# Editing a nanobody against a WYL domain-containing protein

Target, a WYL domain-containing protein from Pleurocapsales: MSDYAPVDSKLFDRLRATATMDKECSITYKDENNEPTEIRGRIVDVYSSDNGEWCKTIDDTVIRLDRIEKFEPD

Starting nanobody binder, numbered sequentially: QVQLQESGGGLVQAGGSLRLSCTYSGQTLSRYSMGWFRQAPGKERETVATIRAYNGRTQYADAVKGRFTISRDNAKDTVYLEMNSLKPEDTAVYYCASIEKYAYGPTSYNWGQGTQVTVSS

Predicted starting complex, target first:
Amino acid sequence: MSDYAPVDSKLFDRLRATATMDKECSITYKDENNEPTEIRGRIVDVYSSDNGEWCKTIDDTVIRLDRIEKFEPD
Amino acid sequence: QVQLQESGGGLVQAGGSLRLSCTYSGQTLSRYSMGWFRQAPGKERETVATIRAYNGRTQYADAVKGRFTISRDNAKDTVYLEMNSLKPEDTAVYYCASIEKYAYGPTSYNWGQGTQVTVSS
């Protein structure tokens, strides 16, 4: 259980702040092939669990924070 | 560890109605998208209806649109399936599940035990 390293606390805090402000944002994450994939939407939850730190979009899709390469709030 | 418990199944004549319920034990449902699924003998399990955690948006299989309604009551940690105008082809074991859709990789499901629905002609 050592294959997840917590991300920079500033990323976690930025995502949580964005969730409270009802902002659209752009998130670029590494997909299952390690290729960058971009989505747009509103972040509705950011949380920690036993196996990582996560954000959830309004479409109920979850992304583990260590896979996020870029995050741009509007 | 976390258990979903379905109830409300039974035998009903064609044209009849049933309401299925699904309750979490030991945890709240408010974070999860939820769904109802069904499996007839010898057939693959299929999606019947889903409901999203945050915006409550619902989706239905074409075969049940206009007849079935999924809803949730987060205060009671319960998800419902109202089934109206039942047909013999709706006969199946109905399963409740919580759904986690990852941006990458396969969707994760936590299944209930199932409840039998039998529609006689």

Every structure and binding outcome here comes from computation rather than experiment.

## 1. What does A53Y+Y54N+A103M do?

Predicted binding is weaker than for the start, which remains the working design. The edits shift an aromatic ring along CDR2 and lengthen a CDR3 side chain. Neither design docks reliably, so contacts cannot explain the difference.

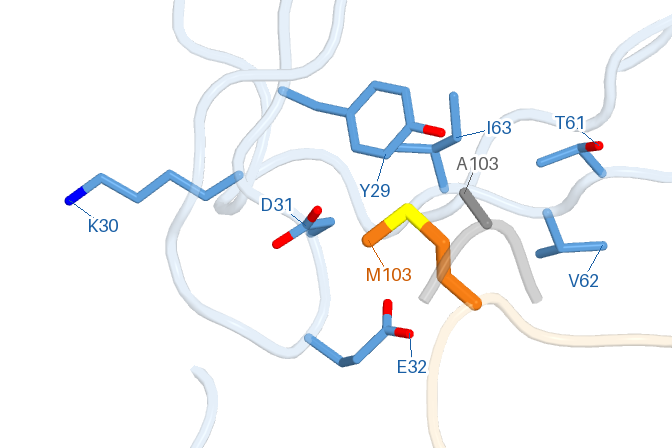
A103M near target Y29 and V62, with the old side chain gray, the new one orange and target residues blue. Each close-up shows one of several predicted models, with close polar atoms joined by dashes; the description keeps to bonds found in a majority of the models.

## 2. How does R31H+Y102M+A103W fare?

This mutant is expected to reduce affinity and is dropped. CDR1 loses an arginine, while CDR3 gives up one aromatic side chain and gains a larger one next door. Its placement on the target remains uncertain.

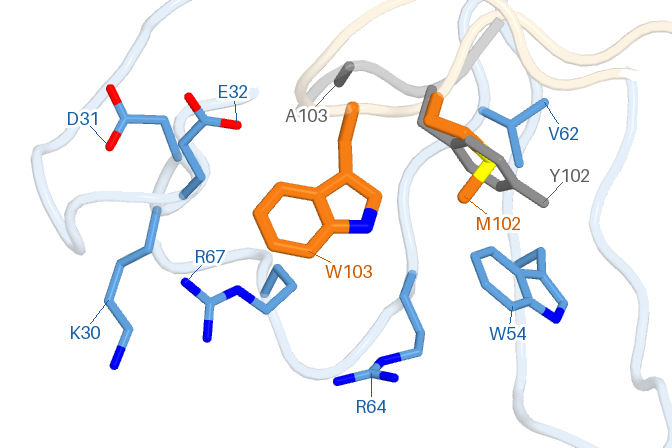
A103W+Y102M near target W54, V62 and R67.

## 3. What follows from Y54N+K101M?

Predicted binding is weaker, so the start stays. Removing a CDR2 ring and a CDR3 positive charge still yields no dependable interface to interpret.

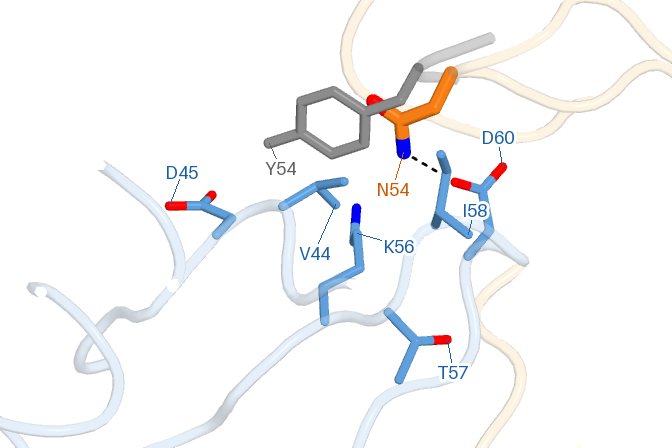
Y54N near target V44, D45 and K56.

## 4. What happens with K101L+Y104I?

Predicted binding is far stronger, and this becomes the working design. CDR3 now settles into a defined position. Binder L101 rests against target D60 and forms a backbone-to-backbone hydrogen bond with target V62, while binder I104 nestles among target Y29, D31, E32 and R67.

The aliphatic side chains may help the loop lie along the target's strand, although neither edit is tested alone.

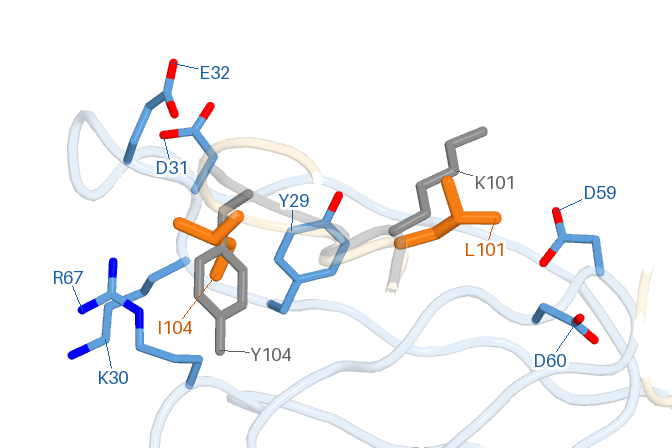
Y104I+K101L near target Y29, D60 and R67.

## 5. How does R52N+L101R compare?

The pair is expected to reduce affinity and is not kept. In CDR2, N52 trades arginine's packing against target D60 for a hydrogen bond to the target's I58 backbone. In CDR3, R101 keeps the bond to target V62 and adds a backbone hydrogen bond and a salt bridge to D60.

However, binder A53 and Y54 lose their backbone hydrogen bonds to that aspartate, which may outweigh the new charge pair.

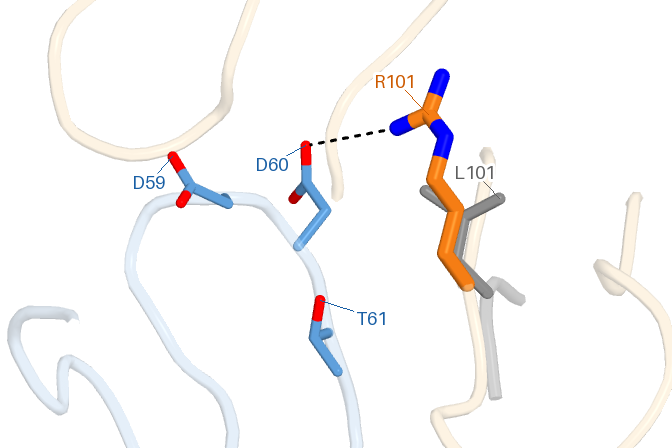
L101R beside target D59, D60 and T61.

## 6. What does E100M+I104L do?

Predicted binding is far weaker, and both CDR3 edits are discarded. Binder E100 normally touches target V62, and binder I104 sits by target Y29 and R67, but the mutant cannot be placed reliably. The lost charge or leucine's different branching could be responsible.

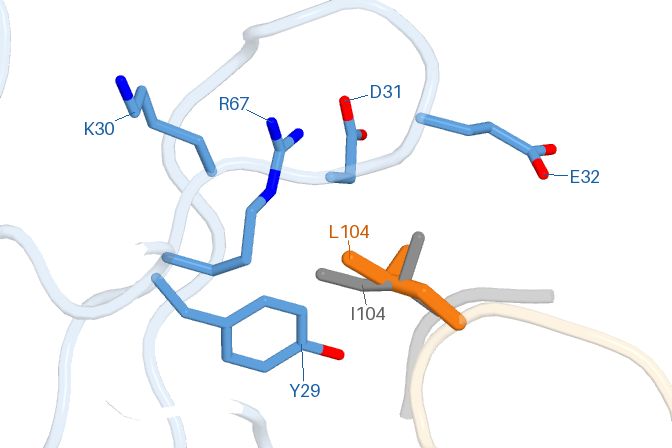
I104L among target Y29, D31, E32 and R67.

## 7. What comes of S33A+Y54F+A103S?

A large reduction in affinity is expected, so the working design stands. Alanine removes the CDR1 hydroxyl that bonds to target D60. Phenylalanine strips another from the CDR2 ring beside target V44 and K56, while serine adds one where CDR3 meets target Y29. With no trustworthy docking, the cause remains open.

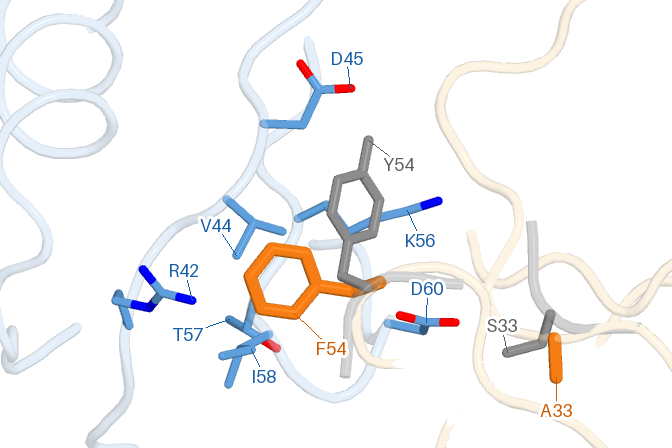
Y54F+S33A laid onto the earlier design's pose, near target V44, K56 and D60.

## 8. How does Y54G+N55K+L101Y fare?

This mutant has much weaker predicted binding and is set aside. Glycine removes the CDR2 ring lying against target V44 and K56, lysine lengthens a residue grazing target I58 and D59, and tyrosine enlarges CDR3 beside target D60. Lost packing or crowding is plausible, but the new arrangement is unresolved.

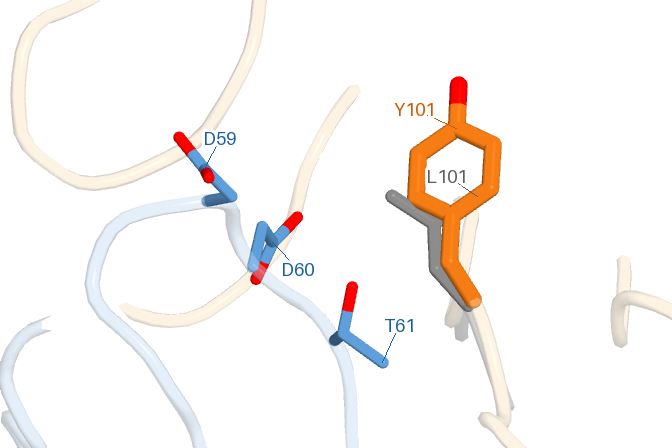
L101Y beside target D59, D60 and T61.

## 9. What happens with L29V+N55S?

These edits are expected to enhance affinity, and both join the working design. In CDR2, N55 only brushes target I58 and D59, whereas the smaller S55 fits against I58. In CDR1, neither L29 nor V29 contacts the target consistently, but nearby binder R31 now leans on target Y47. A closer fit of either loop could explain the gain.

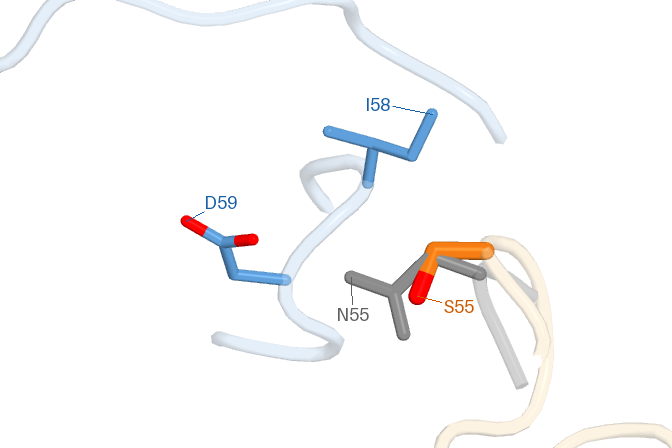
N55S beside target I58 and D59.

## 10. What follows from R52L+E100T+Y102F?

Predicted binding becomes far weaker, leaving the working design unchanged. The edits alter CDR2's contact with target D60 and CDR3's contacts with target W54 and V62. They remove two charges and a ring hydroxyl, and the resulting complex is too uncertain to show which matters.

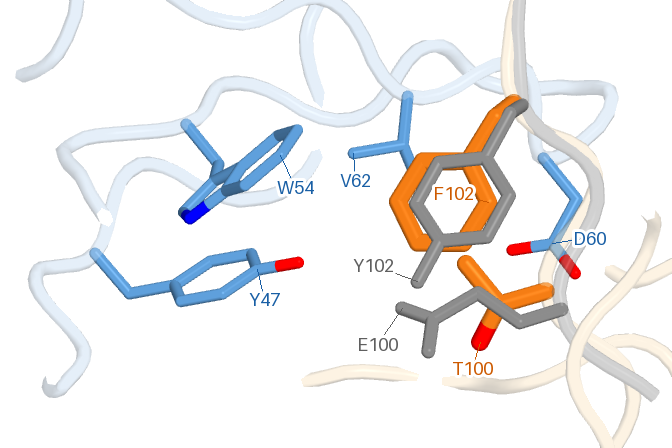
Y102F+E100T near target Y47, W54 and V62.

## 11. What follows from Y32P+R52L+Y102F?

Predicted binding is stronger, and all three edits are carried forward. Binder L52 lies against target D59 as well as D60. Binder F102 retains tyrosine's contacts with target W54 and V62, a nonpolar patch suited to a plain ring.

In CDR1, P32 gives up tyrosine's glancing contact with target K56 and D60. Binder V29 and S30 replace R31 against target Y47, and S30 gains a hydrogen bond to target D45, suggesting that proline reshapes the loop. The previous mutant shares two edits, so its loss may reflect E100T, the absence of Y32P, or both.

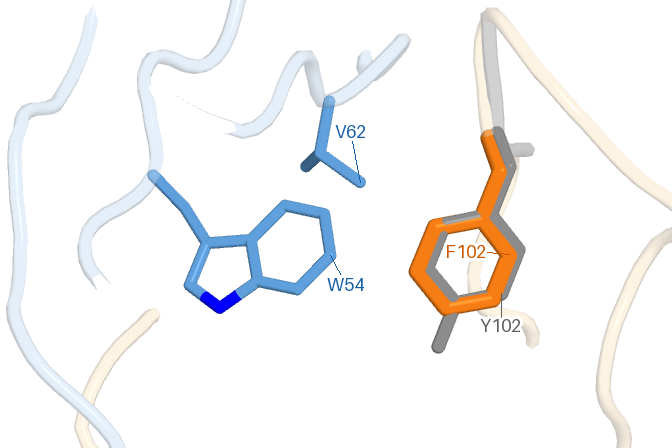
Y102F beside target W54 and V62.

## 12. How does S33R+F102Y compare?

Affinity is expected to fall, so neither edit stays. In CDR1, R33 replaces serine's hydrogen bond to target D60 with packing and a salt bridge, and bonds to the target's D59 backbone. In CDR3, Y102 keeps phenylalanine's partners and E100 gains a salt bridge to target K56, but binder L101 loses its packing against target D60. Added charge pairs may again fail to repay a disturbed fit there.

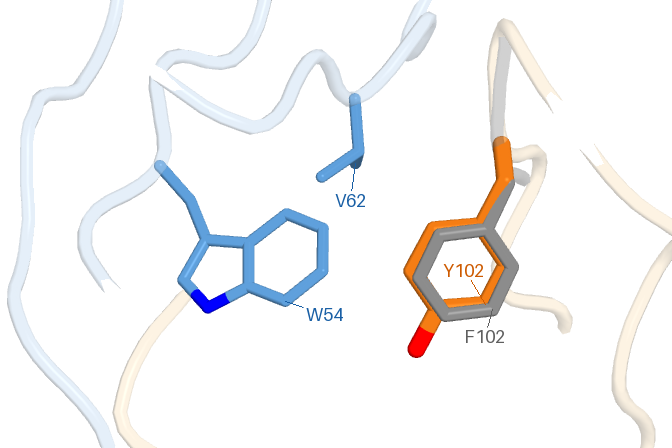
F102Y beside target W54 and V62.

## 13. What does S30R+S33P do?

Predicted binding is much weaker, and the mutant is dropped. Both CDR1 hydroxyls disappear: that of S30, a residue bonded to target D45 and K56, and that of S33, bonded to target D60. Arginine may be too bulky and proline too restrictive, though no reliable structure confirms this.

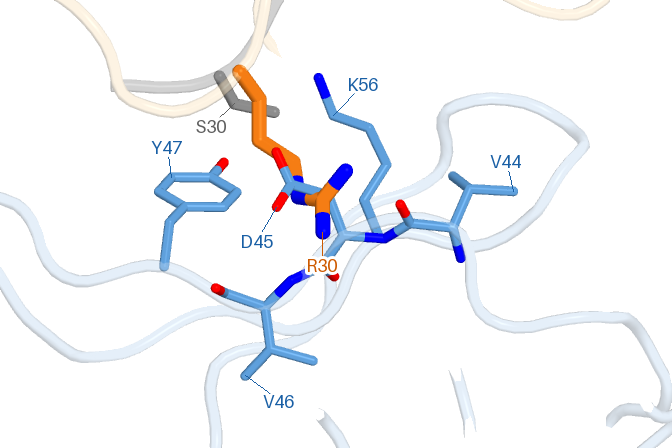
S30R laid onto the earlier design's pose, near target D45, Y47 and K56.

## 14. What comes of S30T+Y54D+F102W?

The combination is expected to reduce affinity sharply and is not retained. Binder Y54 covers target V44 and K56 and hydrogen bonds to target D45, which an aspartate might repel. The other edits add bulk to CDR1 beside target Y47 and CDR3 beside target W54. The mutant's own contacts are uncertain.

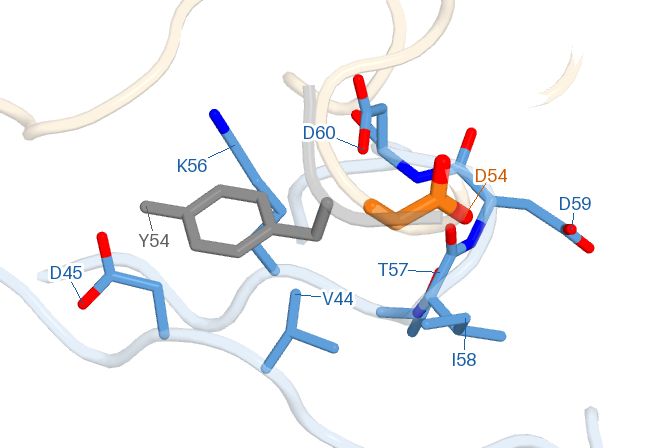
Y54D laid onto the earlier design's pose, near target V44, D45 and K56.

## 15. How does F102D+A103M fare?

Far weaker predicted binding rules out this CDR3 pair. Aspartate puts a charge where a ring meets target W54 and V62, and methionine may overfill alanine's space beside target Y29. Either could explain why the mutant finds no convincing fit.

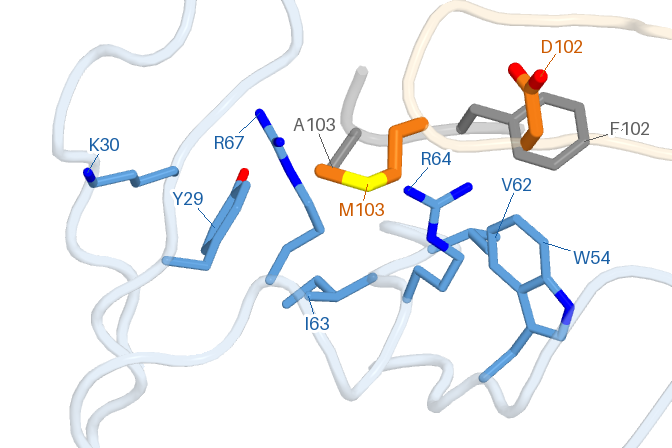
A103M+F102D near target Y29, W54 and V62.

## 16. What happens with S33Q+L52I+E100D?

Expected affinity drops steeply, and the working design is kept. Glutamine lengthens the CDR1 partner of target D60, isoleucine moves a CDR2 branch point beside target D59 and D60, and aspartate shortens a CDR3 residue skimming target Y47 and V62. Each keeps its chemical class, suggesting that shape matters, but the mutant's position is unresolved.

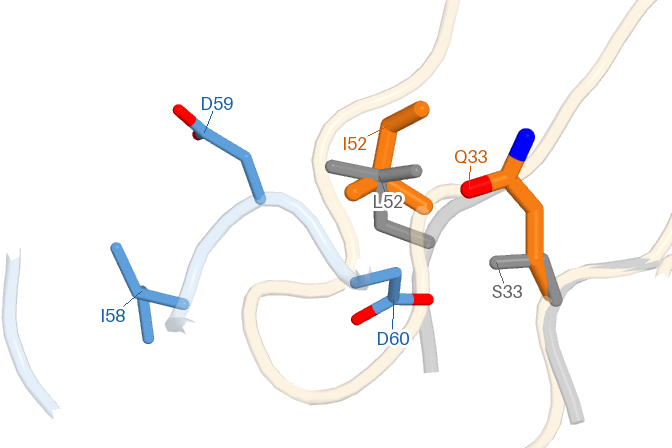
L52I+S33Q laid onto the earlier design's pose, near target I58, D59 and D60.

## What this target wants

The best design overall carries L29V+Y32P+R52L+N55S+K101L+Y102F+Y104I, with a confidently modelled interface and far stronger predicted binding than the start.

Final sequence: QVQLQESGGGLVQAGGSLRLSCTYSGQTVSRPSMGWFRQAPGKERETVATILAYSGRTQYADAVKGRFTISRDNAKDTVYLEMNSLKPEDTAVYYCASIELFAIGPTSYNWGQGTQVTVSS

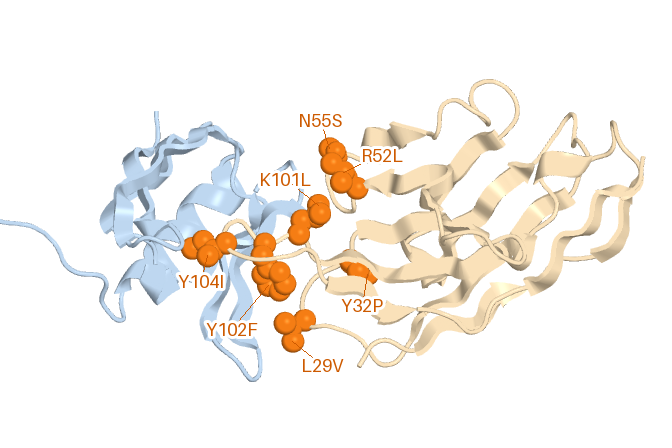
The final complex, with the target pale blue, the binder pale orange and side chains that differ from the start as orange spheres.

In CDR3, the predictions favor a nonpolar stretch. Binder L101 and a small A103 form backbone hydrogen bonds with target V62, aromatic F102 covers target W54 and V62, and branched I104 fits by target Y29 and R67.

In CDR1, they favor small hydrogen-bonding side chains: S30 for target D45 and K56, and S33 for target D60, with binder V29 against target Y47. In CDR2, they favor aliphatic L52 and the A53 backbone at target D60, the Y54 ring and hydroxyl at target V44, K56 and D45, and a small S55 at target I58. Binder R57, never edited, forms a salt bridge with target D59.

The predictions disfavor crowding target D60 with arginine at binder position 33 or 101, putting acids in place of the rings at 54 and 102, enlarging A103, and replacing E100 despite its light contact. Because these edits all come in combinations, each preference remains an inference.